# Side-chain swaps in a minibinder against a DUF1772-domain-containing protein

The starting design was a 67-residue minibinder whose two helices lay against a largely helical DUF1772-domain-containing protein from Herpotrichiellaceae.

Target sequence: MSVLRLPRSALPVLTTLIGSGAFIVGLWSFTSPKSAAAAFGGYMVRALAASPSSSNLDSLRRMTYIYPHGIRNLTLGLSILALTAYWQFGQRCRTSPVARAAVQRSLGLVITVNALTPIVDAWVNLWVAEEGKGGDLERNAARLHATRSVFWVVGGLWCLVG

Starting binder sequence: KEKKLIKDIKKDKKNGKKFLKIIFKILLKFMKKIFKKQLKDSKITKPDKKLIKILFKIYKILFKIFI

Residues below are the binder's unless labelled as the target's. Helix 1 began with polar contacts, from Glu2 to target Arg46 and from Asp12 to target Ser32, Lys34 and Ser35. It then laid a hydrophobic stripe, Phe19 to Ile34, along the target helix bearing Val13, Ile24 and Trp28. Helix 2 ran back alongside, from target Pro7 to Trp28.

All structures and binding effects here were computed, and would need confirming by experiment.

## Round 1: p.Phe24Tyr and p.Leu62Trp

Phe24 in helix 1 grazed target Ile24, while Leu62 in helix 2 rested on target Phe151. Predicted binding after these swaps was stronger, and the variant became the running best.

Tyr24 settled against target Ile24, Trp62 reached target Gly21 and Ile24, and Ile58 picked up target Phe151. The larger side chains probably filled the interface better, although Tyr59 lost a hydrogen bond to target Ser20. Neither swap could be credited alone.

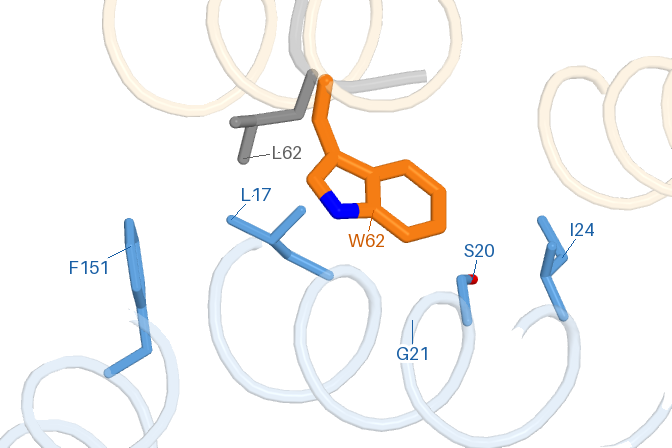
p.Leu62Trp near target Gly21, Ile24 and Phe151, with the old side chain gray, the new one orange and target residues blue. Each close-up shows one of several predicted models, with close polar atoms joined by dashes; a bond that most other predictions lack is treated as absent in the text.

## Round 2: p.Met31Phe and p.Phe63Leu

Met31 lay across target Val13, Thr16 and Leu17; Phe63 in helix 2 had no steady partner. The variant was predicted to bind far less strongly than the running best.

Phe31 kept the same neighbours and Leu63 reached target Ile24, but Tyr24 and Trp62 both lost that residue. A rigid ring replacing flexible methionine, or competition around target Ile24, may have disturbed the fit.

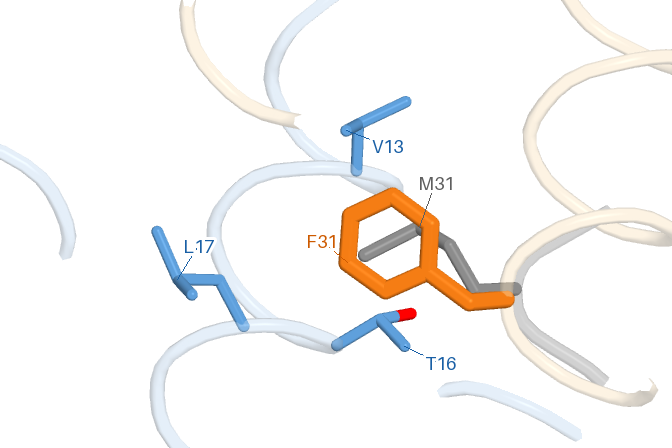
p.Met31Phe beside target Val13, Thr16 and Leu17.

## Round 3: p.Gln38Asn and p.Ile58Val

Gln38, late in helix 1, touched target Ser9 and Pro12 and hydrogen-bonded to target Gln88. Ile58 leaned on target Phe151. Computed affinity was roughly maintained, and the running best stayed in place.

Each side chain lost a carbon yet kept its partners, suggesting some slack at these sites. Lys37 gave up its hydrogen bond to target Gln88 without evident net cost.

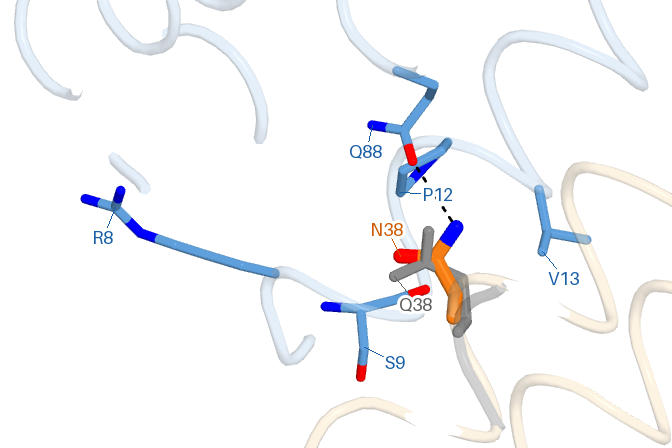
p.Gln38Asn with target Ser9, Pro12 and Gln88.

## Round 4: p.Ile23Val and p.Tyr59Phe

Ile23, midway along helix 1, contacted target Phe23 and Leu27, while Tyr59 in helix 2 covered target Leu17 and Ser20. In this variant, the binder's modelled hold was weaker.

Both replacements kept those partners. However, Phe30 left target Thr16, Leu81 and Ala85, as Phe35 met target Pro12, Val13 and Thr16. Trimming a methyl and a hydroxyl may have let helix 1 settle less favorably.

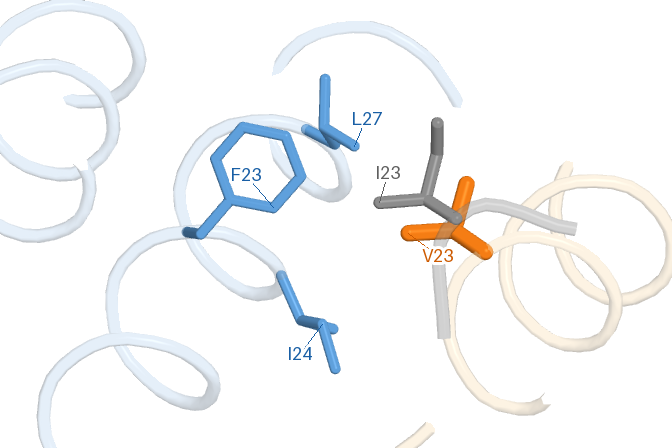
p.Ile23Val near target Phe23, Ile24 and Leu27.

## Round 5: p.Ile34Ser and p.Tyr59His

Ile34 nestled among target Pro12, Val13, Gln88 and Phe89, and Tyr59 lay against target Leu17 and Ser20. Taken alone, the variant was expected to bind much less tightly than the running best.

Ser34 only brushed target Phe89, whereas His59 hydrogen-bonded to target Ser20 and the backbone of target Leu17. Small, polar serine probably left a greasy niche unfilled, and the new bonds may not have repaid the cost of stripping water from histidine.

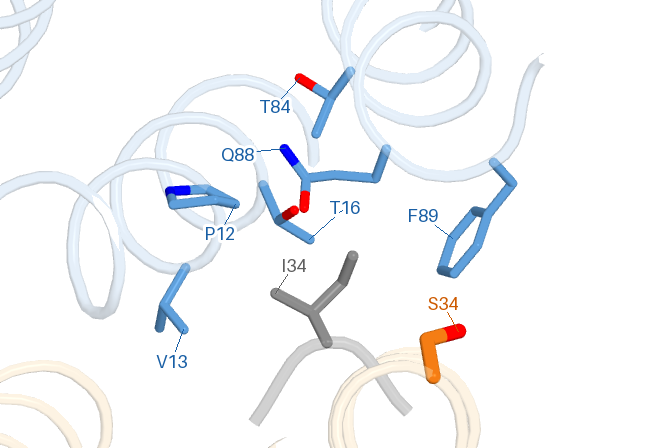
p.Ile34Ser among target Pro12, Val13, Gln88 and Phe89.

## Round 6: p.Leu20Ile and p.Ile23Leu

Leu20 sat against target Leu27 and Trp28; Ile23, a helical turn away, met target Phe23 and Leu27. Computationally, the binder carrying these swaps bound very unfavorably compared with the running best.

Ile20 traded target Leu27 for target Ile24, which Leu23 also reached and Tyr24 lost. Leucine and isoleucine are equal in size but branch differently, so shape probably mattered here beyond simple greasiness.

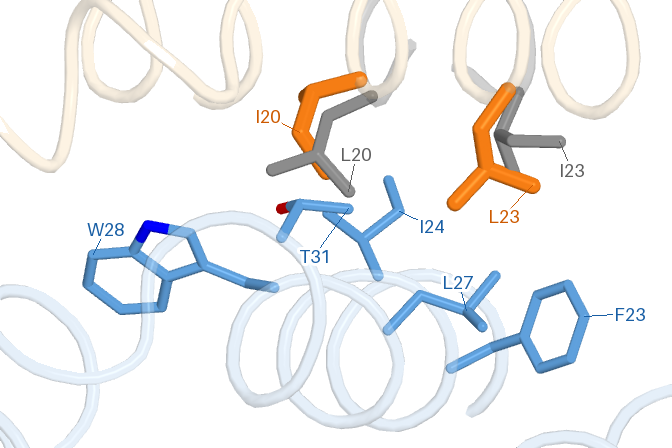
p.Leu20Ile and p.Ile23Leu with target Phe23, Ile24, Leu27 and Trp28.

## Round 7: p.Glu2Leu and p.Ile44Arg

Glu2 formed a salt bridge with target Arg46, and Ile44, in the connecting loop, skimmed target Ser9. Binding after these swaps was predicted to be far weaker.

Neither new residue found a lasting contact. Losing the salt bridge was a plausible cause, though adding arginine to an already lysine-rich binder could also have contributed.

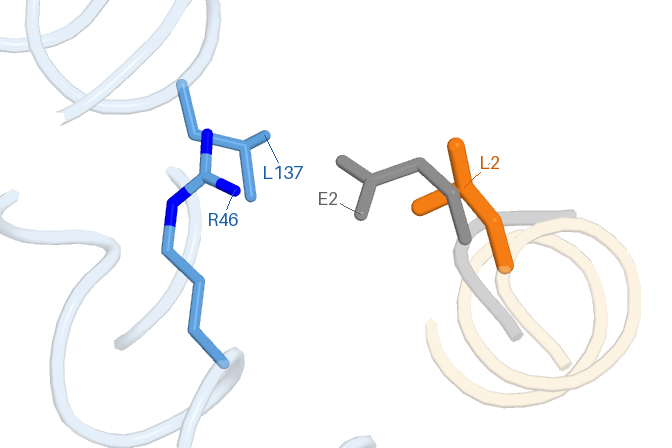
p.Glu2Leu near target Arg46 and Leu137.

## Round 8: p.Leu27Val and p.Leu51Phe

The binder's Leu27, central in the stripe, touched target Ser20 and Ile24. Leu51, early in helix 2, touched target Ala10 and Trp158. Assessed for binding, the modelled variant fell well below the running best.

Val27 retained only target Ser20. Phe51 gained target Leu6 and Pro7 but lost target Trp158. Valine, shorter and less suited to helices, may have loosened the centre, or the new ring may have shifted helix 2.

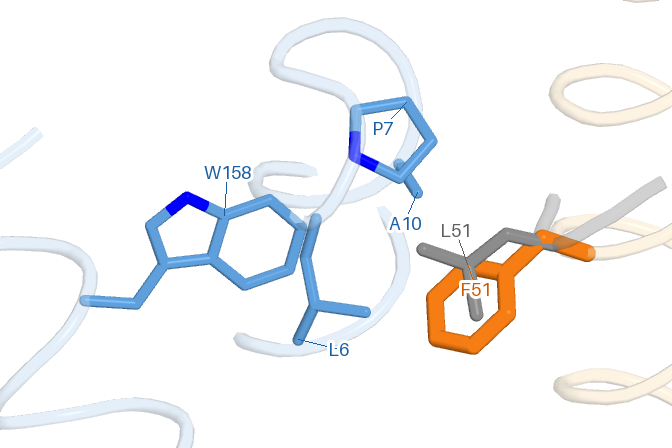
p.Leu51Phe with target Leu6, Pro7, Ala10 and Trp158.

## Round 9: p.Lys13Phe and p.Leu27Glu

In helix 1, Lys13 rested on target Ser35, and Leu27 on target Ser20 and Ile24. Predicted affinity, with the running best as reference, decreased sharply.

Phe13 added target Trp28, while Glu27 kept its neighbours and hydrogen-bonded to target Ser20. These gains did not explain the result. One possibility was the cost of burying a negative charge in mostly nonpolar surroundings.

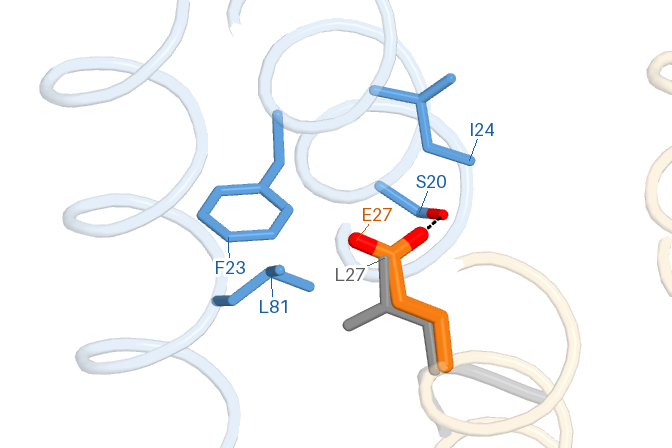
p.Leu27Glu among target Ser20, Phe23, Ile24 and Leu81.

## Round 10: p.Leu27Gln and p.Met31Tyr

Leu27 contacted target Ser20 and Ile24; Met31, a turn further on, spanned target Val13, Thr16 and Leu17. The binder's computed hold was essentially unchanged, and the swaps were not kept.

Gln27 preserved leucine's partners, suggesting that a neutral polar residue could fit. Tyr31 touched target Thr16 and hydrogen-bonded to target Ser20. That bond and new packing by Phe35 may have offset contacts lost by Phe30.

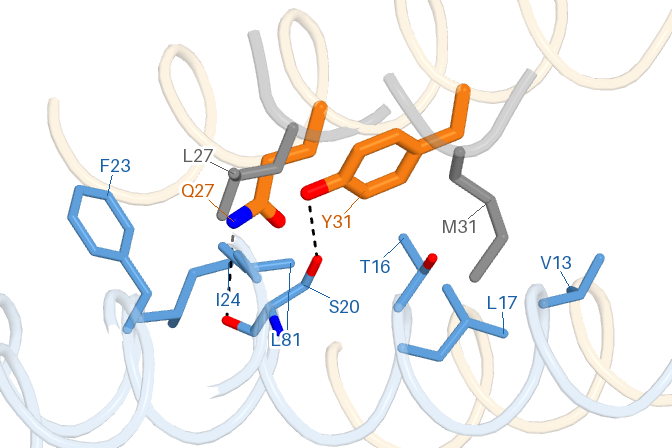
p.Leu27Gln and p.Met31Tyr near target Thr16, Ser20 and Ile24.

## Round 11: p.Asn15Lys and p.Phe63Met

Asn15 in helix 1 only grazed target Ser32, and Phe63 still lacked a steady contact. On its own, this variant was expected to bind more tightly than the running best, and both swaps were carried forward.

Lys15 merely brushed target Thr31 and Ser32, but Met63 fitted against target Ser20 and Ile24. Ile23 gained target Ile24, while Tyr24 and Trp62 left it. Flexible methionine plausibly reached a surface the ring could not, although its effect was not separated from lysine's.

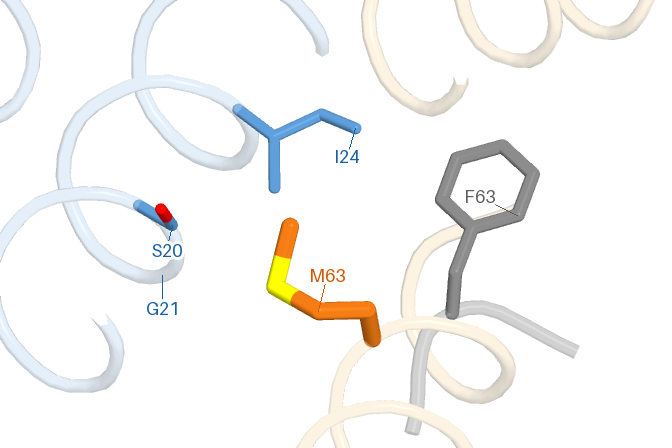
p.Phe63Met beside target Ser20, Gly21 and Ile24.

## Round 12: p.Lys15Arg and p.Phe66Leu

Lys15 lay loosely by target Thr31 and Ser32. Phe66, near the end of helix 2, covered target Ile24, Val25 and Trp28. Computationally, the variant bound comparably to the running best, which was retained.

Arg15 skimmed target Ser32, and Leu66 met target Gly21 and Val25. Preserving charge at one site and hydrophobic packing at the other apparently sufficed.

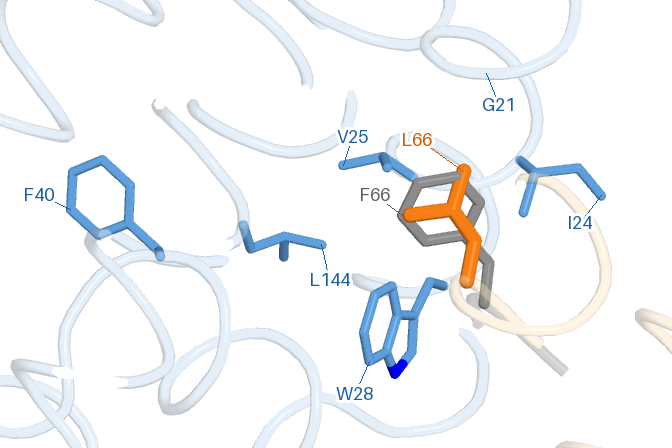
p.Phe66Leu with target Gly21, Ile24, Val25 and Trp28.

## Round 13: p.Leu27Phe and p.Lys33Phe

Leu27 now touched target Ser20, Phe23 and Ile24, while Lys33, further along helix 1, just reached target Phe89. Modelled binding after these swaps was much weaker.

Phe27 added target Leu81 and Phe33 pressed against target Phe89, but Phe30 lost target Leu81 and Ile23 lost target Ile24. The added rings may have won their contacts by displacing well-placed neighbours.

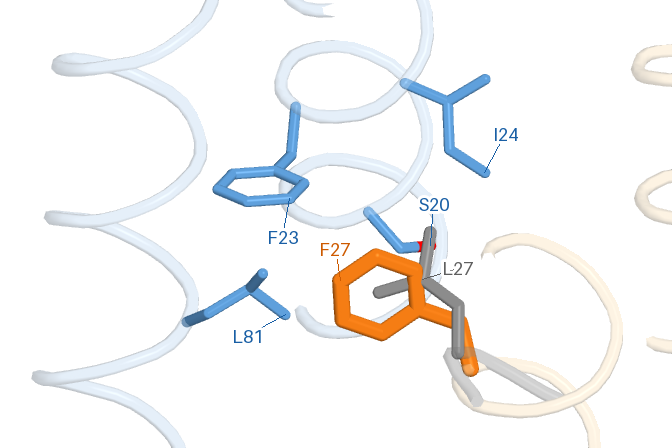
p.Leu27Phe among target Ser20, Phe23, Ile24 and Leu81.

## Round 14: p.Gly16Gln and p.Met31Val

In helix 1, the backbone of Gly16 hydrogen-bonded to target Ser32, and Met31 spanned target Val13, Thr16 and Leu17. The variant was predicted to bind far less strongly than the running best.

Gln16 lost the bond and only grazed target Thr31 and Ser32; Val31 kept just target Thr16. Glycine, lacking a side chain, probably allowed a close approach, and valine may have lacked methionine's reach.

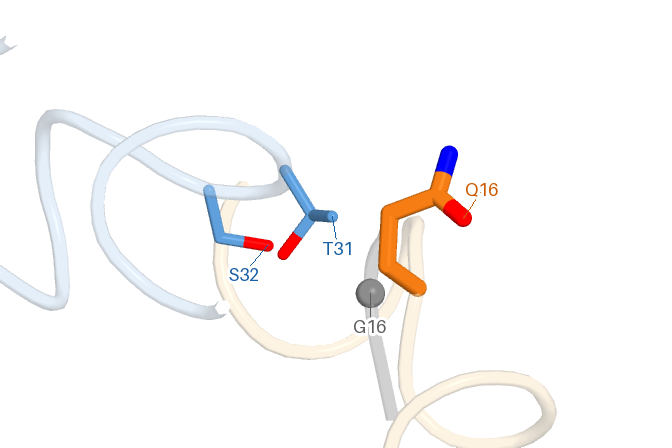
p.Gly16Gln beside target Thr31 and Ser32.

## Round 15: p.Glu2Gln and p.Lys13Gln

Glu2 paired with target Arg46, and Lys13 lay along target Trp28 and Ser35. Computed affinity following these swaps decreased greatly.

Gln2 made only glancing contact with target Arg46. Gln13 formed a backbone hydrogen bond to target Ser35 but left target Trp28, and Gly16 lost its bond to target Ser32. As in round 7, the missing salt bridge was a likely contributor, though neither round isolated it.

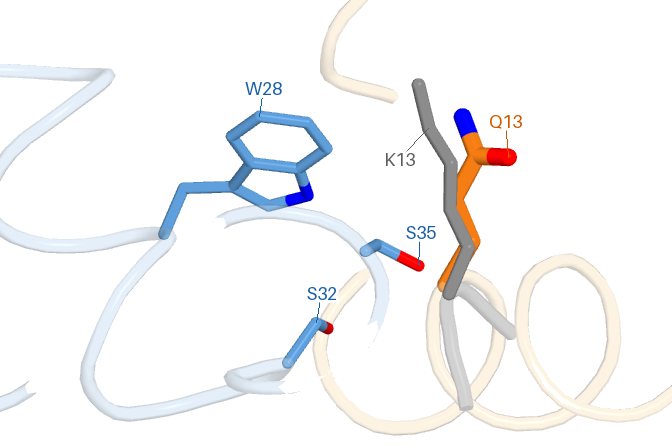
p.Lys13Gln near target Trp28, Ser32 and Ser35.

## Round 16: p.Leu20Phe and p.Met63Tyr

Leu20 rested on target Leu27 and Trp28, and Met63 on target Ser20 and Ile24. In this variant, the binder's predicted hold was far weaker.

Phe20 added target Ile24, but Tyr63 had no steady contact, and Trp62 moved onto target Ser20, Gly21 and Ile24. Like the original phenylalanine, tyrosine seemed ill suited to position 63, though crowding by Phe20 was also possible.

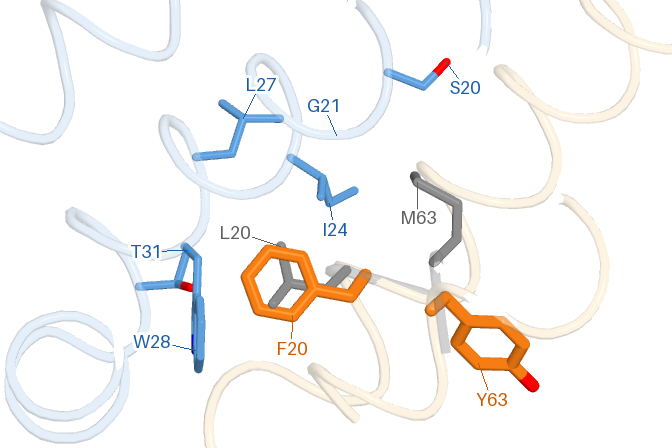
p.Leu20Phe and p.Met63Tyr with target Ser20, Ile24, Leu27 and Trp28.

## The final design

The overall best came from round 11 and carried p.Asn15Lys, p.Phe24Tyr, p.Leu62Trp and p.Phe63Met. It was predicted to bind far better than the start, with a confidently modelled interface. Here Trp62 lay among target Leu17, Leu144, Thr147, Arg148 and Phe151.

Final binder sequence: KEKKLIKDIKKDKKKGKKFLKIIYKILLKFMKKIFKKQLKDSKITKPDKKLIKILFKIYKIWMKIFI

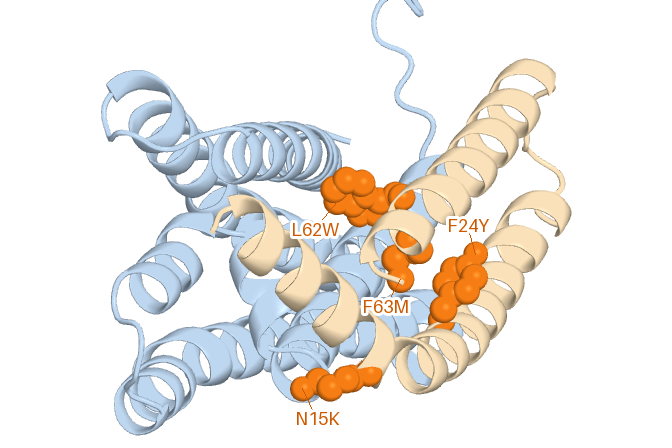
The final complex, with the target pale blue, the binder pale orange and side chains that differ from the start as orange spheres.

## What this target wants from a binder

The predictions favored a closely fitted hydrophobic stripe on helix 1: leucine at 20 and 27, isoleucine at 23 and 34, a ring at 30 and a long side chain at 31. At its ends they favored polar anchors, with acidic Glu2 facing target Arg46, Asp12 and tiny Gly16 by target Ser32, and an amide at 38 by target Gln88. On helix 2, they favored a large aromatic at 62 beside flexible methionine at 63, with Tyr59 retained. Smaller hydrophobic residues were tolerated at 58 and 66.

Because swaps came in pairs, each preference remained an inference. The predictions disfavored designs that removed the charge at 2 or 13, shrank 31 or 34, reshaped 20 or 23, put a ring at 63, or placed an acid, a ring or valine at 27. Added contacts often came with weaker predicted binding, so each gain needed weighing against what it buried or displaced.